Substitutions in a nanobody designed against HopJ type III effector protein

Target, HopJ type III effector protein: MTLNKLTTITNLITQLRSTPDNIEFASVMQVISQFYTYTPTTFSNGLLLNAAGSNEGSCKIFYFAQLHELTELETLNLFGNFYRNDVLENPAGTDHGNIRNFILTGWSGVKFDGLALIRLS

Starting nanobody (VHH), numbered sequentially like the target: QVQLVESGGGLVQPGGSLRLSCAASGFTFSKAWMNWYRQVPGQGLEWVTSILRSGLAVYADSVKGRFTVSRDNPKSTVSLQMNSLKPEDTGVYYCMARTGTDPKDFHWGQGTQVTVSS

The predicted pose of the binder on its target:
Amino acid sequence: MTLNKLTTITNLITQLRSTPDNIEFASVMQVISQFYTYTPTTFSNGLLLNAAGSNEGSCKIFYFAQLHELTELETLNLFGNFYRNDVLENPAGTDHGNIRNFILTGWSGVKFDGLALIRLS
Amino acid sequence: QVQLVESGGGLVQPGGSLRLSCAASGFTFSKAWMNWYRQVPGQGLEWVTSILRSGLAVYADSVKGRFTVSRDNPKSTVSLQMNSLKPEDTGVYYCMARTGTDPKDFHWGQGTQVTVSS
């Protein structure tokens, strides 16, 4: 699957639900940047507090996934190989704290202090 | 106090099967990220498989298609069905529970020996 086939939000979510293993983090970042204005926003994820401007990929993905009411598994797959390889194949790892926290506490642990994404036009 | 107790190890011929079990206590089992590791003689710990609180199972390439992990939340147990065993599967198998993101939240059992030999 090429980057150009993930140029719309609908195409991304359809792909996420049918062939999630093909989702790449860079493609997700590109779709978000194309369709939303991003504002750095403080958010919590379980016990992990993310100050505005830190962990911006996680901020964007969690807010995007919340807007589109994605499941926890769908949300995790938006992280691409950071989730599928770095985290899942290394359960004792300490990297990617936001992915690892979300695996443990899911949506009940996520709270935003403001609007991280606003839809463009 | 967290406890993980592995059982079901033993001696088996190549091509045979074993089923390992890990009994857990002292934490909320249904929310834990459960894992199997093995210590192969002369090597470090090797990740074998995991099962997330959702029930999603993930396998190392070396065991994919031969091993099946499952969890029974009411009984606080995780199981590892090992089929088509090979001599290179010989080792001490450890159950590990991850209950948070810090190293202090990793909990290890004492292991059960699996020996694959004719």

All structures were computed, so every effect on binding reported here is a prediction rather than a measurement.

1. R98M, in CDR3 of the nanobody, was predicted to impair binding severely relative to the starting design, which served as the baseline. Arg98 had hydrogen-bonded to the backbone of target Pro91 and Gly93, despite lying near the like charge of target Arg100. The mutant could not be placed reliably on the target. Methionine's side chain donates no hydrogen bonds, which suggested that these bonds mattered more than relief from repulsion.

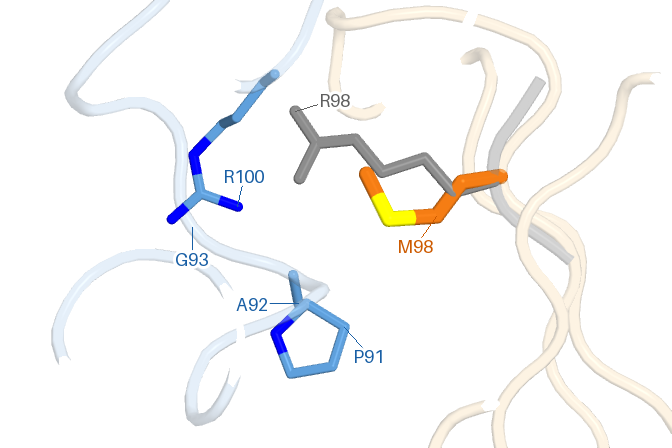
R98M overlaid on the baseline pose near Pro91, Ala92, Gly93 and Arg100, with the old side chain gray, the new one orange and target residues blue. The close-ups each come from a single predicted structure, whose polar contacts are dashed; the text counts only contacts that most of the models share.

2. V58I, in CDR2, left predicted affinity essentially unchanged. Both valine and isoleucine rested against target Leu88, and the extra methylene found no new partner. The baseline kept Val58.

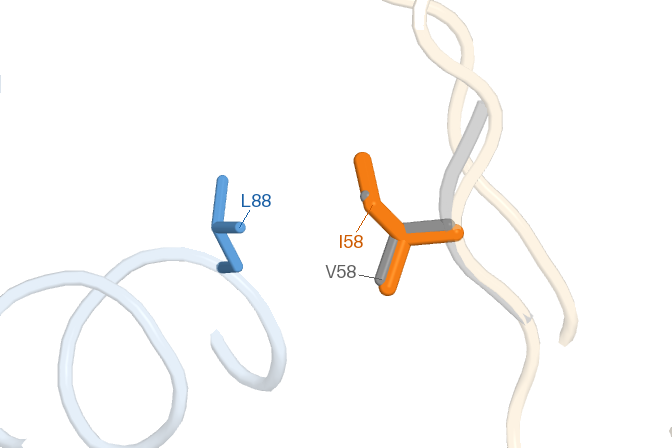
V58I beside target Leu88.

3. The CDR1 mutant N35Y underperformed the baseline by a wide margin in silico. Asn35 had sat against target Pro91, whereas the mutant had no dependable bound structure. A tyrosine ring may have been too large for the space beside the proline.

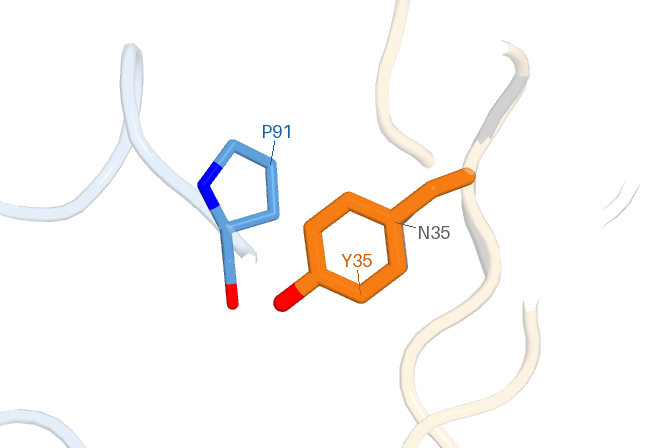
N35Y superimposed on the baseline pose at target Pro91.

4. L52F, in CDR2, had no appreciable effect on predicted binding. Phenylalanine preserved the leucine's hydrophobic contacts with target Leu88 and Ile103. Elsewhere, nanobody Tyr37 gained packing against target Pro91 and nanobody Leu56 against target Leu73, without net benefit. Leu52 was retained.

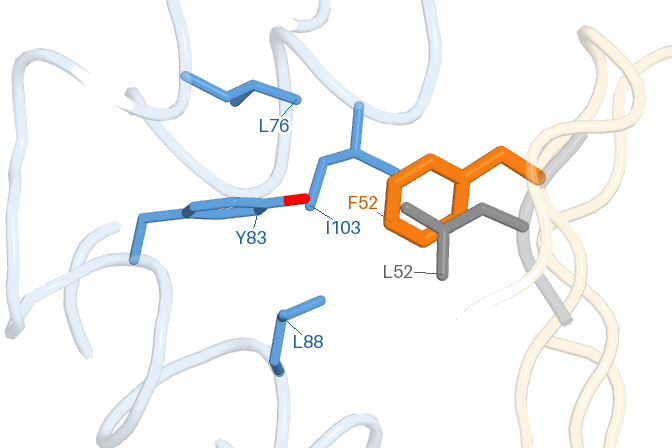
L52F among target Leu76, Tyr83, Leu88 and Ile103.

5. With K31A in CDR1 and R53Y in CDR2, predicted affinity was much lower. Lys31 had only grazed target Leu104. Arg53 had formed a salt bridge with target Glu72, hydrogen-bonded to the backbone of target Ile103 and Leu104, and lain against Leu104. The mutant's placement was uncertain. Loss of the arginine was the likelier cause, although neither substitution was tested alone.

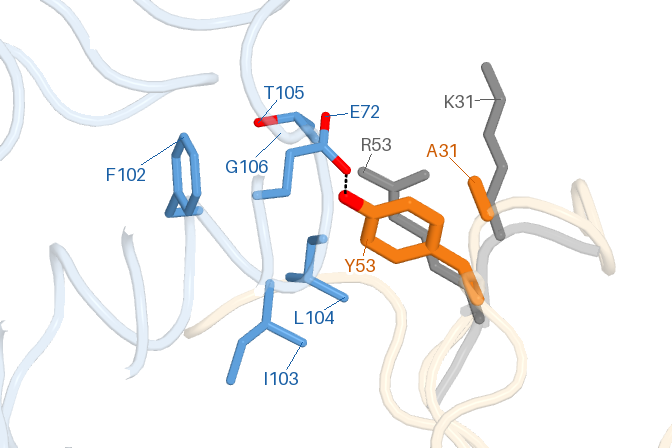
R53Y and K31A, with target Glu72, Ile103 and Leu104.

6. The CDR3 mutant F106Y performed on a par with the baseline in silico. Tyrosine kept the phenylalanine's contact with target Ala92 and added hydrogen bonds to the backbone of target Ala92 and Gly93. These may only have repaid the cost of removing water from the polar groups. The substitution was not adopted.

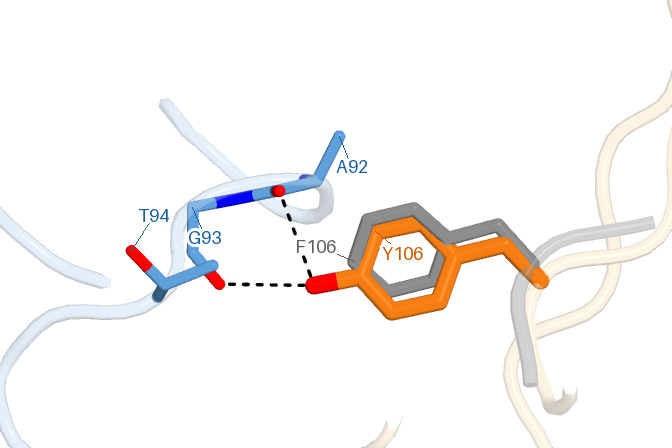
F106Y next to target Ala92, Gly93 and Thr94.

7. R98Y was predicted to impair binding sharply. As with methionine at this position, no credible complex emerged. A rigid phenol presumably could not reproduce the hydrogen bonds that arginine's long chain and guanidinium group made to the backbone of target Pro91 and Gly93.

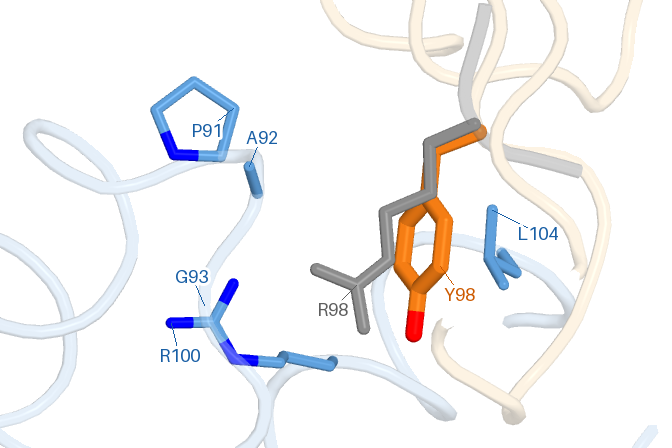
R98Y with target Pro91, Ala92, Gly93 and Arg100.

8. S54T, in CDR2, outperformed the baseline in silico. Ser54 had made no consistent contact with the target. Threonine brushed target Glu72, and nanobody Arg98 now packed against target Arg100. These small changes did not clearly explain the gain, though the branched side chain might have steadied the loop bearing nanobody Arg53. This mutant became the baseline.

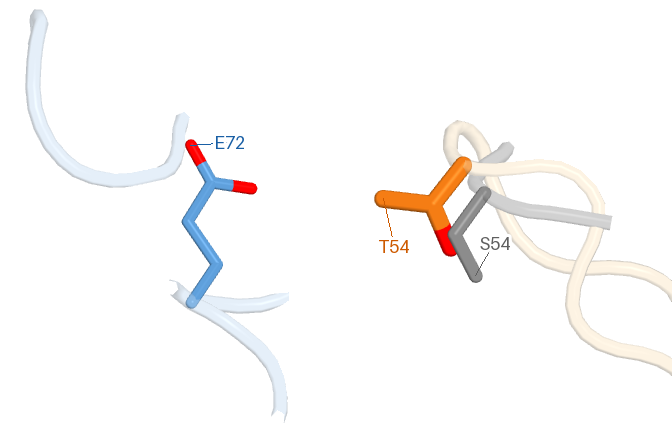
S54T near target Glu72.

9. Combining L52Y with R98M gave a far lower predicted affinity. In the baseline, Leu52 had contacted target Leu88 and Ile103, while Arg98 had bonded to the target backbone and lain along target Arg100. The mutant had no well-defined binding mode. R98M alone had already produced that result, so little could be learned about Tyr52.

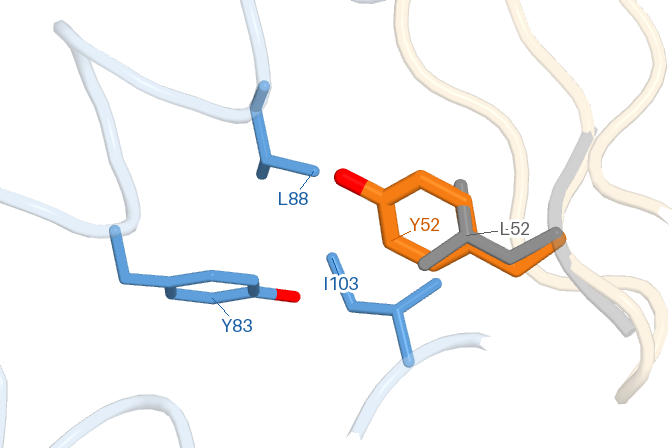
L52Y overlaid on the baseline pose beside target Tyr83, Leu88 and Ile103.

10. T101I, in CDR3, was predicted to improve binding. Nanobody Thr101 had touched only target Asn101, whereas isoleucine also reached target Leu48 and Arg100. The larger nonpolar side chain probably buried more surface against the leucine and the aliphatic part of the arginine. Nanobody Arg98 lost its own packing against target Arg100, evidently an affordable loss. Ile101 joined Thr54 in the baseline.

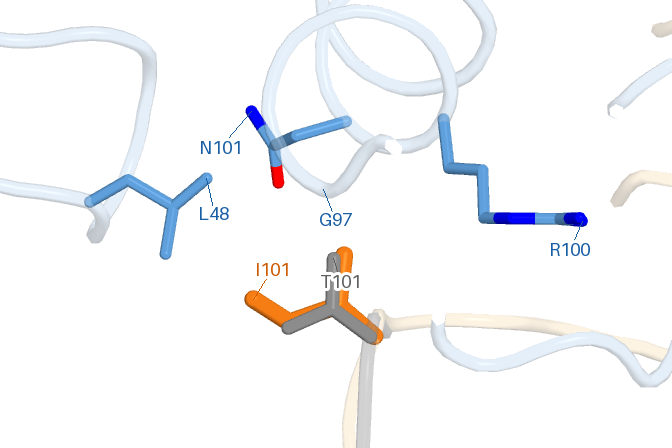
T101I among target Leu48, Gly97, Arg100 and Asn101.

11. The mutant carrying W33E in CDR1 and V58N underperformed heavily in silico. Trp33 had spanned target Val87, Pro91, Arg100 and Ile103, but glutamate made only glancing contact with target Pro91, Ile103 and Leu104. Asn58 still met target Leu88, while nanobody Leu52 lost contact with it. Replacing a broad ring with a charge on this mostly nonpolar surface seemed the main cause, although a contribution from V58N could not be excluded.

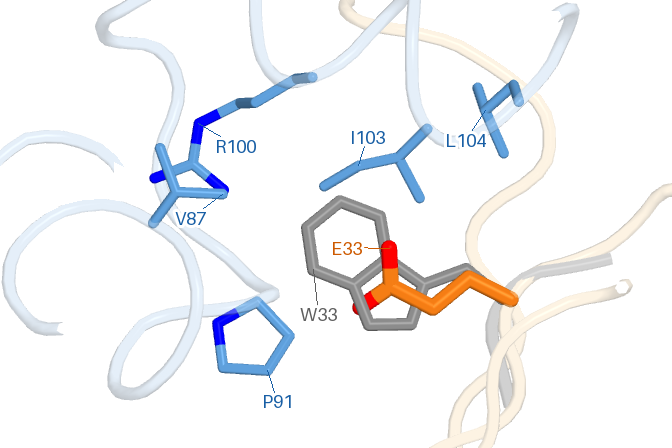
W33E with target Val87, Pro91, Arg100, Ile103 and Leu104.

12. W33F together with R98D was predicted to impair binding greatly. The modeling settled on no trustworthy arrangement to replace the broad packing of Trp33 and the backbone bonds of Arg98. Aspartate might have complemented the charge of target Arg100, but it is short and cannot donate hydrogen bonds to backbone carbonyls. The earlier Arg98 mutants made R98D a plausible cause and left the effect of Phe33 unresolved.

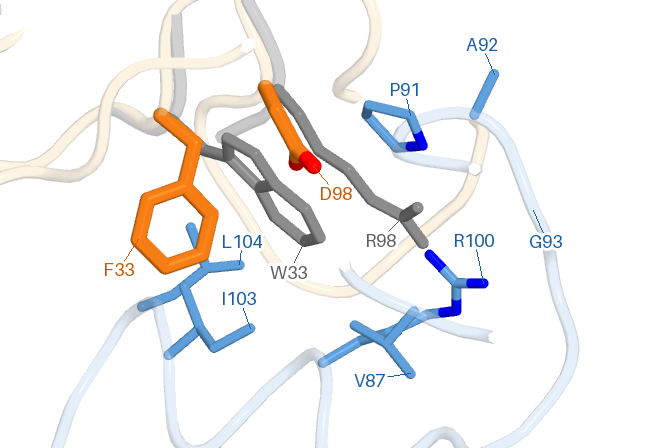
W33F and R98D superimposed on the baseline pose, with target Val87, Pro91, Gly93, Arg100 and Ile103.

13. Predicted affinity was far lower for S50W, in CDR2, combined with I101T. Ser50 had lightly touched target Leu88 and Pro91, and Ile101 had contacted target Leu48, Arg100 and Asn101. The mutant could not be positioned with confidence. Because Thr101 had supported a complex in earlier baselines, the reversion alone was unlikely to account for this. Tryptophan probably overfilled the space at position 50.

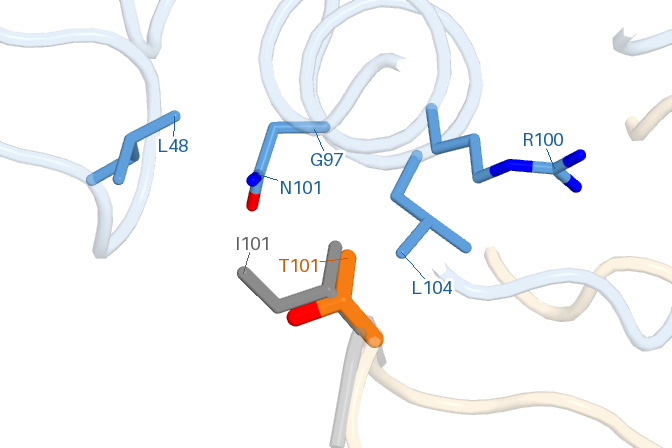
I101T near target Leu48, Gly97, Arg100 and Asn101.

14. V58P with F106W underperformed the baseline in silico. Proline maintained the valine's contact with target Leu88, and tryptophan extended the phenylalanine's reach from target Ala92 to Gly93 and Thr94. The contacts therefore did not explain the decline. Proline might have strained the nanobody backbone, or the larger ring might have fitted poorly, but the two effects were not separated.

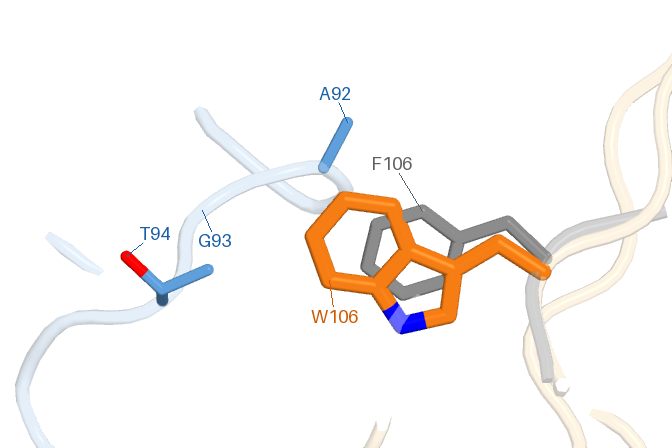
F106W beside target Ala92, Gly93 and Thr94.

15. K104E and F106L, both in CDR3, were together predicted to improve binding. Neither lysine nor glutamate at nanobody position 104 made lasting contact with the target, and Leu106 lay against target Ala92 as phenylalanine had. The contacts offered no explanation. Altered loop charge or an easier fit for leucine could have contributed, but neither substitution could be credited alone. Both were carried into the baseline.

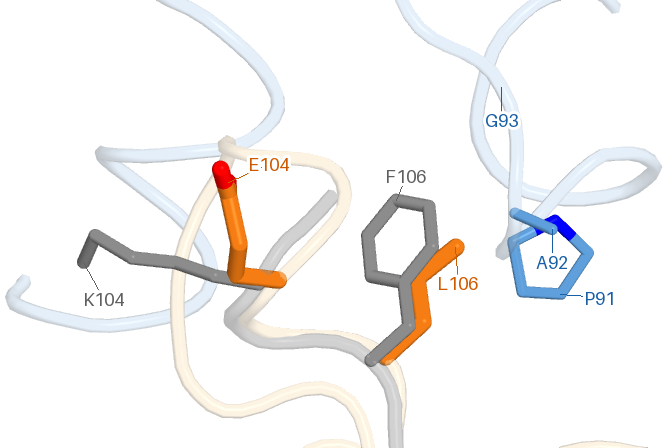
F106L and K104E, with target Pro91, Ala92 and Gly93.

16. L52W paired with the CDR3 substitution M96V gave about the same predicted affinity as the baseline. Trp52 kept the contact with target Ile103 and exchanged target Leu88 for Leu76 and Tyr83, while Val96 gave up the methionine's contacts with target Pro91 and Ala92. Nanobody Arg53 gained packing against target Thr105, and nanobody Trp33 lost target Val87. Nanobody Arg98 added a hydrogen bond to the backbone of target Ala92 and no longer lay close to the charge of target Arg100. Gains and losses may have cancelled, and the baseline was kept.

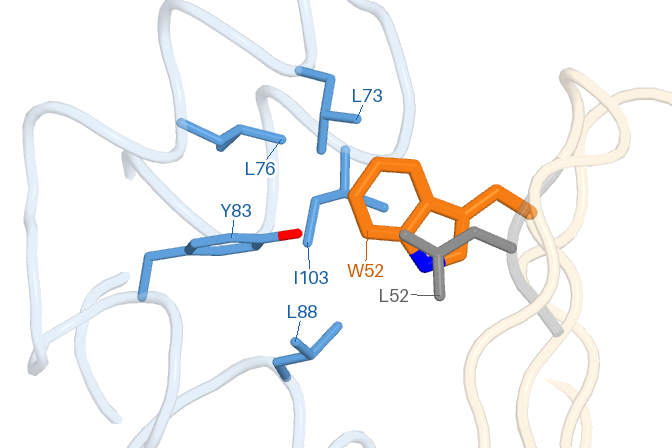
L52W among target Leu73, Leu76, Tyr83, Leu88 and Ile103.

17. The S50E and R98Y mutant underperformed markedly in silico. It yielded no reliable complex in place of the one in which Ser50 skimmed target Leu88 and Pro91 and Arg98 bonded to the target backbone. A carboxylate would be expected to suit those nonpolar neighbors poorly, but R98Y alone had been as damaging, so the effect of Glu50 remained unknown.

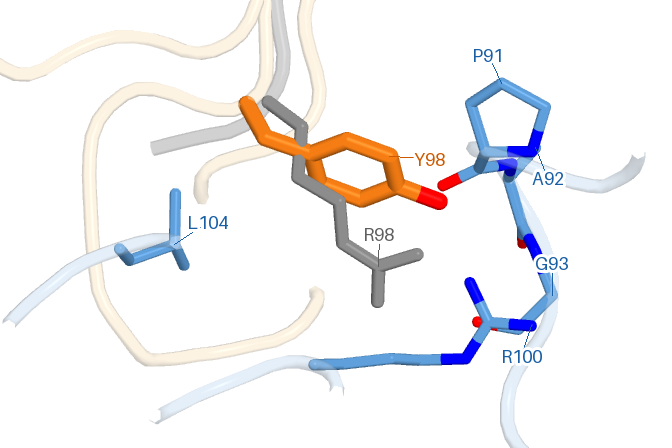
R98Y overlaid on the baseline pose near target Pro91, Ala92, Gly93 and Arg100.

The best design was mutant 15, which carried S54T, T101I, K104E and F106L. Its predicted affinity was far higher than that of the starting design, and its interface was modeled with confidence.

Final nanobody: QVQLVESGGGLVQPGGSLRLSCAASGFTFSKAWMNWYRQVPGQGLEWVTSILRTGLAVYADSVKGRFTVSRDNPKSTVSLQMNSLKPEDTGVYYCMARTGIDPEDLHWGQGTQVTVSS

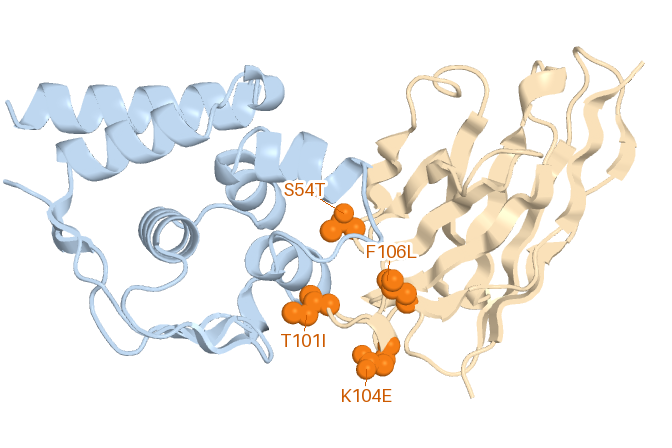
The final complex, with the target pale blue, the nanobody pale orange and side chains that differ from the start shown as orange spheres.

The predictions favored a binder that engaged both the target's Pro91–Gly93 loop and the nonpolar surface of its neighboring helices. Nanobody Arg98 supplied hydrogen bonds to the loop backbone, and every mutant lacking it fared far worse in silico. Asn35, Met96 and framework Trp47 surrounded target Pro91, while framework Tyr37 bonded to the backbone of target Ala92. The helical surface appeared to need a broad aromatic side chain at position 33 and an arginine at 53 to reach target Glu72 and the backbone of Ile103 and Leu104, although both positions were changed only in double mutants.

Around this core, the predictions favored isoleucine at nanobody position 101, facing target Leu48 and Arg100, along with threonine at 54 and the pairing of Glu104 with Leu106. Hydrophobic residues suited positions 52 and 58 near target Leu88, but enlarging them brought no predicted gain. The changes to avoid were replacing Arg98, introducing bulky rings at 35 or 50, and probably removing Arg53 or placing a charge at 33.